Recognition of a PilZ-domain surface by a three-helix minibinder

The target was a bacterial protein containing a PilZ domain, a fold best known for binding the second messenger cyclic di-GMP. The surface covered by the binder combined strands and loops. Its strands offered a largely nonpolar patch (W20, V39, I44, I64, L73, V75), bordered by arginines (R22, R59, R76). Around it lay the loops R13 to N16, S40 to G43 and H66 to M67, together with A71, L95 and A96.

Target sequence: MIDRTAVGFINTRRANRIDWDRPVSIVSPVLVSGHSINVSATGILVSLPRDPFLQVGTRVALAIPHMDGHATLTVRGNVVRVEHSPDDVLVAINLA

The binder had 68 residues. Its first helix lay across the nonpolar patch, while the loops on either side of its second helix, and the start of its third, reached the edges. Every structure and every verdict on binding given here was computed, not measured; whether any of these designs binds in reality is unknown.

Starting binder sequence: PPESPEERLRRAARAYLLIILYRLGIPESYEGEEGERRFKKFVEFLKKRGITEEEIDEEIIDEFLSLL

Predicted structure:
């Protein structure tokens, strides 16, 4: 097993991830609400309370309401990874 | 073929633009044209400073926002 500490400190191999915890909803092709975890060079990672049944490659639309309630930021991307866990489903979305 | 360095930078910039637009509180009505305008300015900022997609972090974003 590779030492995680050594891997974590090897060069800039760890692309920067900006922790970013905001309410988020997938609004197309399904409607599922959850929250963001982080943003990185590959896109945004979201946590959903249930399986959205999205395949890798699926184009999605995300809605991210501003905390003050005055605006909703809508972005589109493609699913690049889906990870199931006991507590949630993690979906990585490429925003390009 | 694999993405070029510029393509990787633009893809990363598009992802991090989410944080920029959110921090600016831009209304949904501006997201289309205003989002593209801000995207272009962010990419120009990154290129001018020689920042690679791997180097973008909160400090870089904060610096960009301070120039607006």
């Amino acid at each position: 097993m590779i030492d995680r500490t050594a891997v974590g400190f090897i060069n800039t191999r760890r692309a920067n991830r900006i922790d970013w915890d905001r309410p988020v909803s997938i609004v197309s092709p399904v409607l599922v609400s959850g929250h963001s975890i982080n943003v990185s060079a590959t896109g945004i990672l979201v946590s959903l309370p249930r399986d959205p049944f999205l395949q890798v490659g699926t184009r999605v639309a995300l809605a991210i309401p501003h905390m003050d309630g005055h605006a909703t930021l809508t972005v589109r991307g493609n699913v690049v990874r889906v990870e199931h866990s006991p507590d949630d489903v993690l979906v990585a979305i490429n925003l390009a | 073929p694999p993405e070029s360095p510029e393509e990787r930078l633009r893809r990363a910039a598009r992802a991090y633009l989410l944080i920029i637009l959110y921090r600016l509180g831009i209304p949904e009505s501006y997201e289309g044209e205003e989002g593209e305008r801000r995207f272009k300015k962010f990419v120009e900022f990154l290129k001018k400073r020689g920042i690679t997609e791997e180097e973008i972090d909160e400090e870089i974003i904060d610096e960009f926002l301070s120039l607006l």

1. The first mutant carried E28Q, in the loop after helix 1. In the parent sequence, E28 made only marginal contact with target residues T72 and T74. For binding to the target, E28Q was predicted to be neutral, and the parent sequence was kept. Q28 sat just as lightly, near L73 and T74. Removing a negative charge probably mattered little because the side chain had no firm partner.

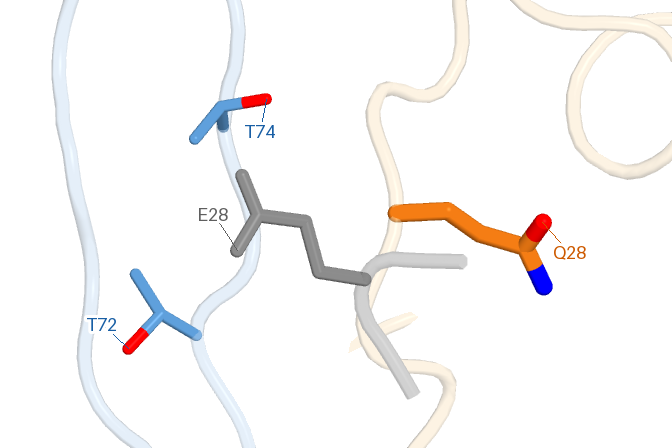
Close-up of E28Q near target residues T72 and T74, with the old side chain in gray, the new one in orange and the target in blue. In every panel, a dashed line is a polar contact in that particular model; the discussion ignores those that don't recur across predictions.

2. The next mutant combined Y16H in helix 1 with I56S in the loop before helix 3. The Y16 side chain hydrogen-bonded to the backbone of target N16 and A41 and packed against I18, V39, S40 and A41; I56 used its own backbone to hydrogen-bond to N16. Once Y16H/I56S was in the sequence, affinity was predicted to be far lower, and the parent sequence stood. Neither new residue was placed reliably. Histidine is smaller than tyrosine and lacks its hydroxyl, a likely handicap, but the pair does not show which replacement did the harm.

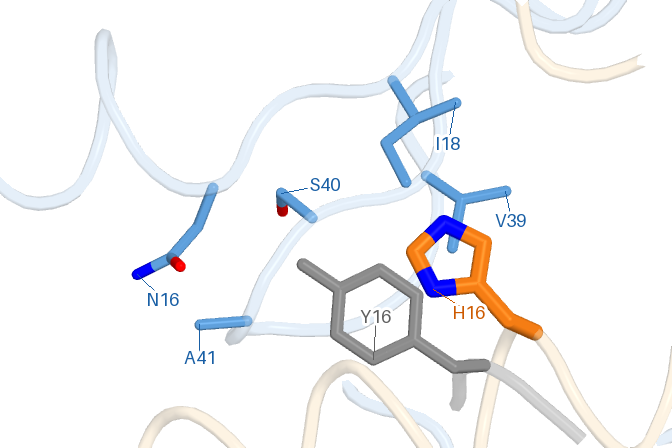
Close-up of Y16H near target residues N16, I18, V39, S40 and A41.

3. L18K and E58P were then introduced together. L18, central in helix 1, was buried against target W20, I44, I64, L73, V75 and L95; E58, in helix 3, packed against the target's I18. Provided L18K/E58P was present, the binder's hold on the target was expected to loosen greatly, so the parent sequence was retained. The model settled on no dependable position for either residue. A charged lysine is poorly suited to a nonpolar patch, which may account for part of the loss; the share due to E58P is unknown.

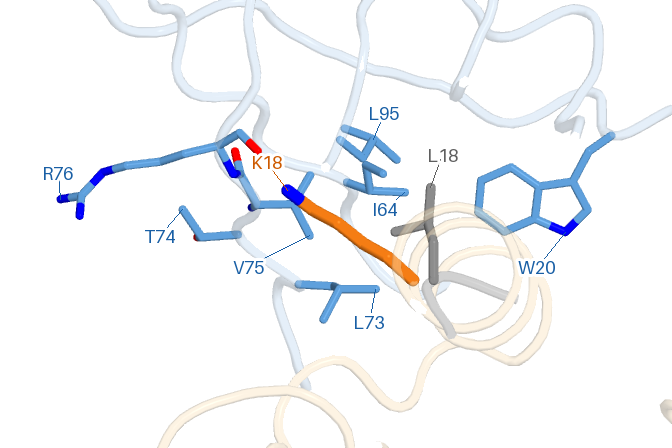
Close-up of L18K, laid onto the earlier design's pose, near target residues W20, I64, L73, T74, V75, R76 and L95.

4. Y22A was a single replacement toward the end of helix 1. Y22 packed against target W20, R22 and H66 and also hydrogen-bonded to R22. The mutant bearing Y22A was predicted to fall far below the parent sequence, which remained in place. A22 kept only the contact with W20. The likely reason is the loss of both the aromatic ring and the hydroxyl, since alanine can supply neither.

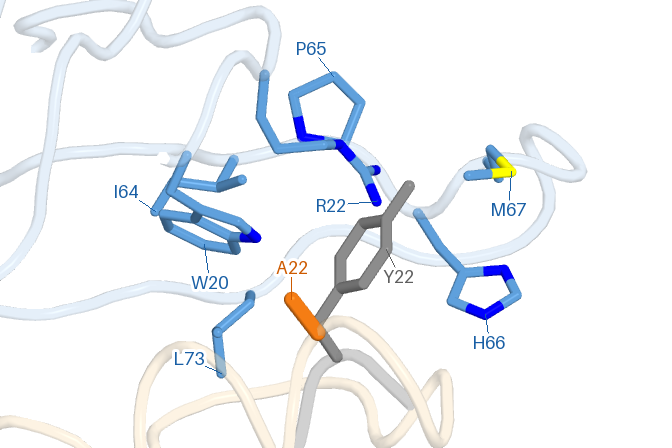
Close-up of Y22A near target residues W20, R22, I64, P65, H66, M67 and L73.

5. I19H in helix 1 was paired with E54M in the loop before helix 3. I19 packed against target I18, W20 and V39, while E54 hydrogen-bonded to N16 through its backbone. The predicted outcome of I19H/E54M was a strongly destabilized complex, and the parent sequence was not replaced. H19 retained only I18; M54 packed against A15 but lost the bond to N16. Elsewhere, binder R11 gained N94 and binder L21 lost L73. Exchanging a nonpolar side chain for a more polar one at position 19 probably hurt, though E54M cannot be excluded as a cause.

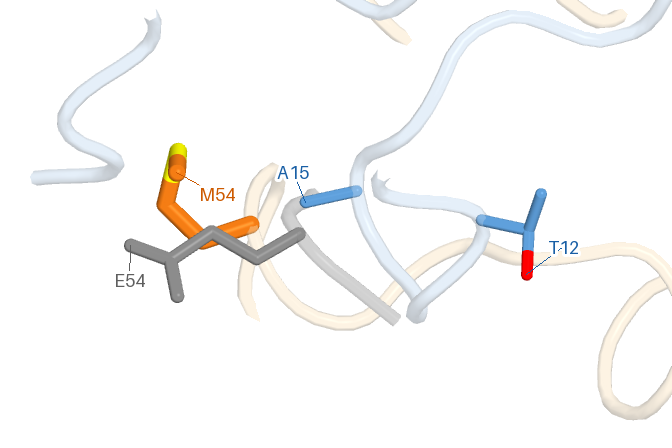
Close-up of E54M near target residues T12 and A15.

6. Two tryptophans came next, A15W in helix 1 and E58W in helix 3. A15 lay lightly against target V39, S40, A41, G43 and L95, and E58 packed against I18. In the A15W/E58W mutant, the interaction with the target was computed to be severely weakened; the parent sequence was kept. Neither tryptophan had a trustworthy placement. Large side chains may have been too bulky for these sites, but the two effects cannot be separated.

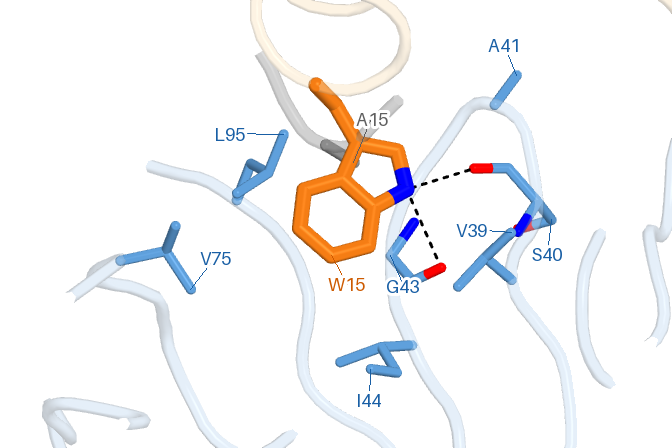
Close-up of A15W near target residues V39, S40, A41, G43, I44, V75 and L95.

7. A15Y tested position 15 alone, against the same light contacts made by alanine. For binding to the target, A15Y was predicted to be strongly detrimental, and the parent sequence stayed. Yet Y15 gained contacts: it packed against target A41, T42, G43 and L95, and its side chain hydrogen-bonded to N94 and to the backbone of L95. Contacts alone therefore do not explain the result. The cost of fitting a large residue where a small one had sat is a plausible reason.

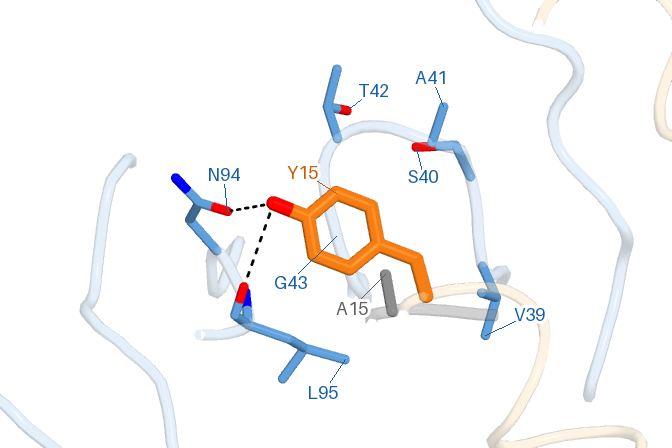
Close-up of A15Y near target residues V39, S40, A41, T42, G43, N94 and L95.

8. Four replacements followed: A12L, R14V and Y16T in helix 1, and E28T in the loop after it. A12 packed against target A41, R14 grazed L95 and A96, Y16 made the hydrogen bonds and packing already described, and E28 grazed T72 and T74. Once A12L/R14V/Y16T/E28T was in the sequence, affinity was predicted to be far lower, leaving the parent sequence unchanged. None of the four was positioned with confidence. Threonine lacks tyrosine's ring, a probable weakness at position 16, but blame cannot be assigned within the set.

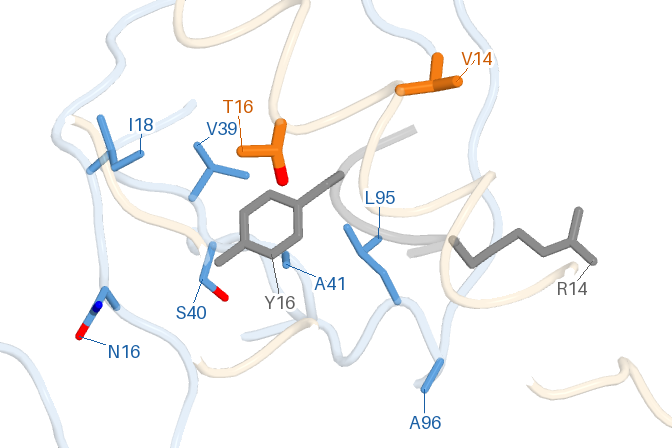
Close-up of Y16T and R14V near target residues N16, I18, V39, S40, A41, L95 and A96.

9. L18I exchanged one nonpolar side chain for another at the center of helix 1, where L18 touched target W20, I44, I64, L73, V75 and L95. Provided L18I was present, the binder's hold on the target was predicted to tighten, and this mutant became the parent sequence. I18 packed against W20, V39, I64, V75 and L95, giving up I44 and L73. Binder E31 also gained a salt bridge with R59. Isoleucine's different shape, equally nonpolar, may have suited the patch better.

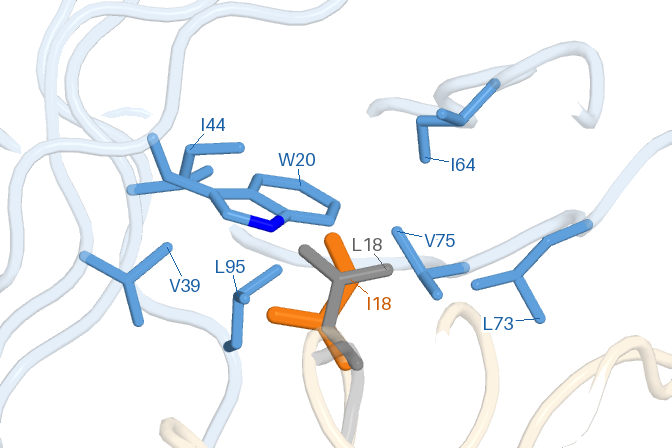
Close-up of L18I near target residues W20, V39, I44, I64, L73, V75 and L95.

10. The next mutant carried R38Y and K40R in helix 2 with E53K and E54D in the following loop. R38 and K40 had no steady target contact, E53 only grazed A41, and E54 held N16 through its backbone. The mutant bearing R38Y/K40R/E53K/E54D was predicted to outperform the parent sequence and took its place. D54 preserved the backbone bond; Y38, R40 and K53 made no steady contact. Binder D57 gained packing against N16, while E31 lost packing against R76. These small changes do not explain the gain, and no single replacement can claim it.

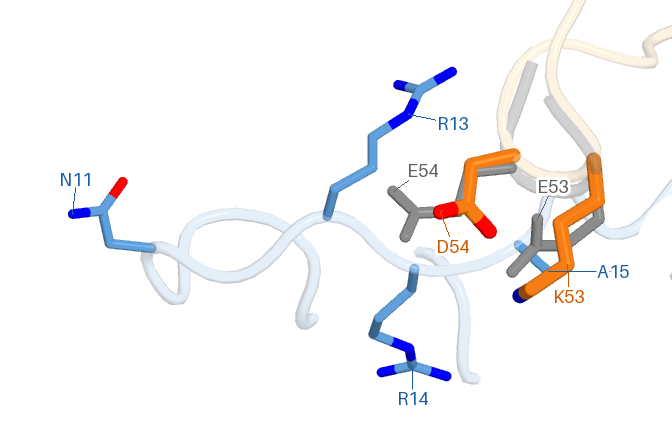
Close-up of E54D and E53K near target residues N11, R13, R14 and A15.

11. S29A altered the loop after helix 1, where S29 lay only loosely against target T74 and R76. The predicted outcome of S29A was a strongly destabilized complex, so the parent sequence held its place. A29 had no steady contact. Binder Y22 gained a side-chain hydrogen bond to the backbone of P65 and packing against M67, and P27 gained H66; but A15 lost A41 and T42, and binder I18 lost V39. The loss of serine's polar hydroxyl may have contributed, although the contacts do not account for so large a drop.

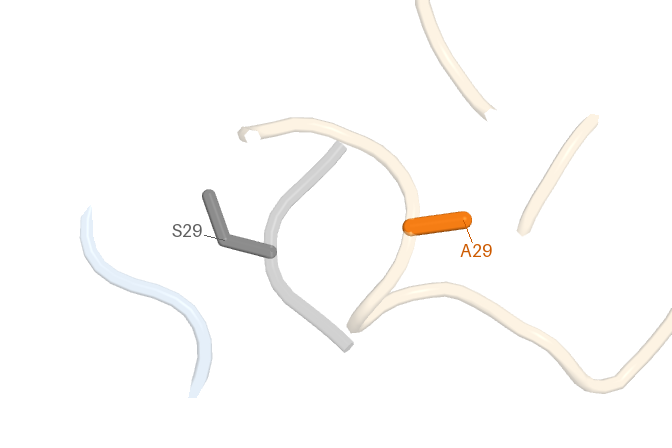
Close-up of S29A, with the old binder laid onto the new pose and no target residue close enough to be drawn.

12. P27D, in the loop after helix 1, was joined by D54E, which restored the original glutamate before helix 3. P27 packed against target A71, and D54 held N16 through its backbone. In the P27D/D54E mutant, the interaction with the target was predicted to be strengthened, and it became the parent sequence. D27 kept A71 and added a side-chain hydrogen bond to the backbone of T72. E54 kept the N16 bond and packed against R13, R14 and A15, while D57 lost N16. A longer acidic side chain near two arginines is chemically sensible, but the gain belongs to the pair.

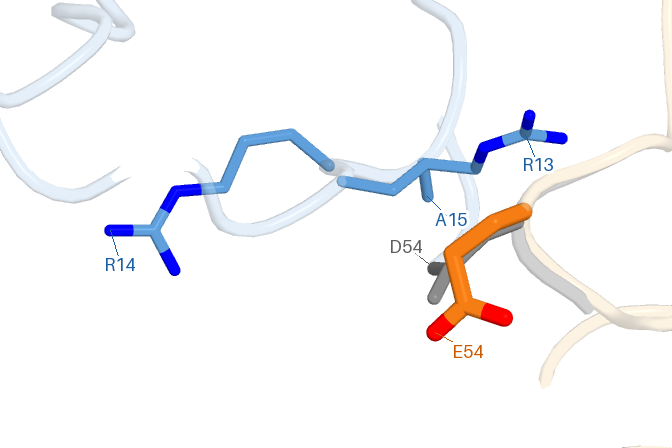
Close-up of D54E near target residues R13, R14 and A15.

13. I18D and Y22F both fell in helix 1. I18 packed against target W20, V39, V75 and L95. Y22 packed against W20, R22, I64 and H66; its side chain hydrogen-bonded to R22 and to the backbone of M67, and its backbone to H66. For binding to the target, I18D/Y22F was predicted to be strongly detrimental, and the parent sequence was kept. Neither residue had a dependable placement. A negative charge in the nonpolar patch is the likelier problem, though phenylalanine also lacks tyrosine's hydroxyl.

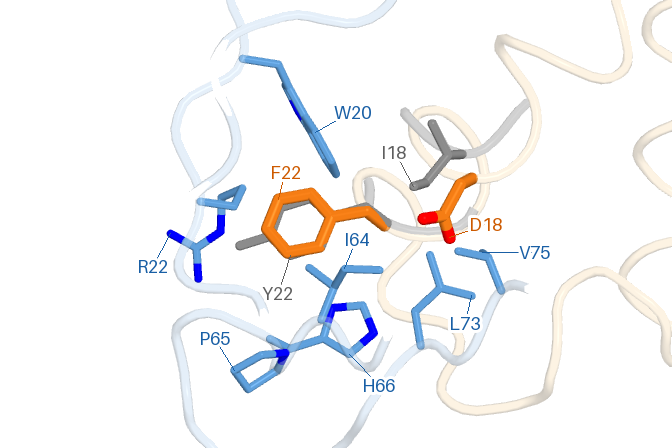
Close-up of Y22F and I18D, laid onto the earlier design's pose, near target residues W20, R22, I64, P65, H66, L73 and V75.

14. Y16V and I18E again changed helix 1, replacing the tyrosine that bonded to the backbone of target N16 and A41 and the isoleucine buried against W20, V39, V75 and L95. Once Y16V/I18E was in the sequence, affinity was predicted to be far lower; the parent sequence remained. The model gave neither side chain a credible position. Valine cannot hydrogen-bond through its side chain, and glutamate brings charge to a nonpolar site, so either could have contributed.

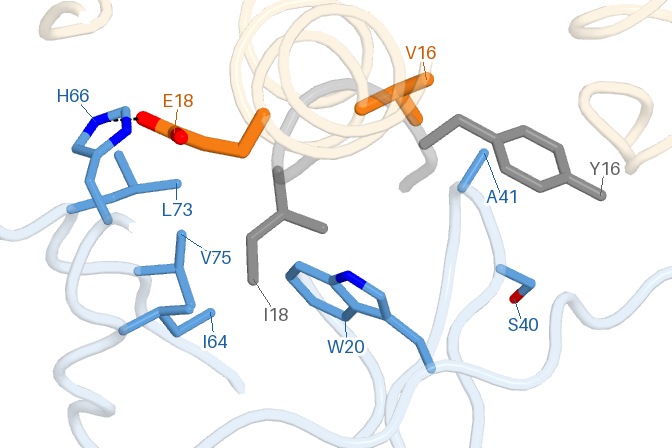
Close-up of I18E and Y16V near target residues W20, S40, A41, I64, H66, L73 and V75.

15. I18W in helix 1 was combined with E28L, E54A and I56T in the loops. I18 filled the patch as before, E28 grazed T72, L73 and T74, E54 packed against R13, R14 and A15, and both E54 and I56 held N16 through their backbones. Provided I18W/E28L/E54A/I56T was present, the binder's hold on the target was expected to loosen greatly, and the parent sequence was retained. No new residue was confidently placed. Tryptophan is nonpolar but much larger than isoleucine, a possible obstacle; the combination leaves its share open.

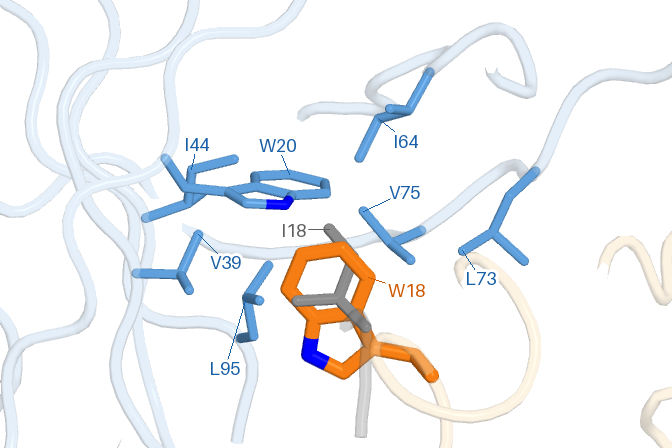
Close-up of I18W near target residues W20, V39, I44, I64, L73, V75 and L95.

16. A12L and I19A in helix 1 were joined by I26M and Y30N in the loop beyond. A12 packed against A41, and I19 against the target's I18, W20 and V39. I26 held H66 through its backbone; Y30 paired backbone to backbone with T74, packed against V75 and hydrogen-bonded through its side chain to the backbone of L95. The mutant bearing A12L/I19A/I26M/Y30N was predicted to fall far below the parent sequence, which was kept. All four positions were modelled without confidence. Lost nonpolar bulk at position 19 and the lost aromatic ring at position 30 are both plausible causes.

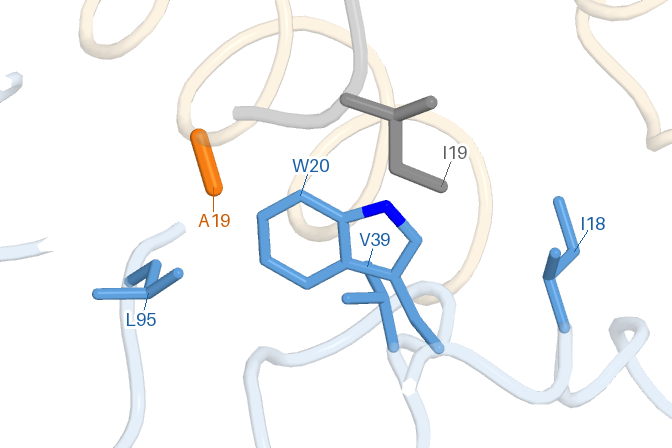
Close-up of I19A, laid onto the earlier design's pose, near target residues I18, W20, V39 and L95.

The best design overall was the P27D/D54E mutant, predicted to bind far better than the starting binder. Relative to that start it carried L18I, P27D, R38Y, K40R and E53K, with E54 back in its original form.

Final binder sequence: PPESPEERLRRAARAYLIIILYRLGIDESYEGEEGERYFRKFVEFLKKRGITKEEIDEEIIDEFLSLL

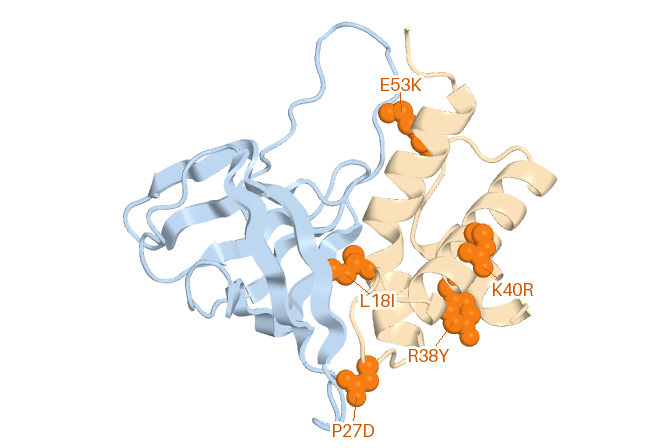
The whole final complex, with the target in pale blue, the binder in pale orange and the side chains that differ from the start as orange spheres.

The predictions favor a binder whose first helix matches the target's nonpolar patch closely. Position 18 wants a mid-sized nonpolar side chain: isoleucine was favored over leucine, while mutants with lysine, aspartate, glutamate or tryptophan there all fared far worse, though always alongside other replacements. Position 19 appears to want similar nonpolar bulk, with the same reservation. Position 22 wants tyrosine; alanine alone was costly. Tyrosine also seems best kept at position 16, where its side chain reaches the backbone of N16 and A41, although its replacements were never tested singly. Position 15 should stay small, since tyrosine alone was unfavorable there despite added contacts, and a small residue is the cautious choice at position 12.

In the loops, serine at position 29 is worth keeping, even though the contacts do not show why. Acidic residues suit the arginine-bearing edges: in the final model E31 pairs with R59, E55 with R13, and E54 packs near R13 and R14. Aspartate at position 27 is promising but was not isolated, whereas the charge at position 28 seems dispensable. What the predictions advise against is charge within the nonpolar patch, excess bulk where the helix lies close, and trust in contact number alone.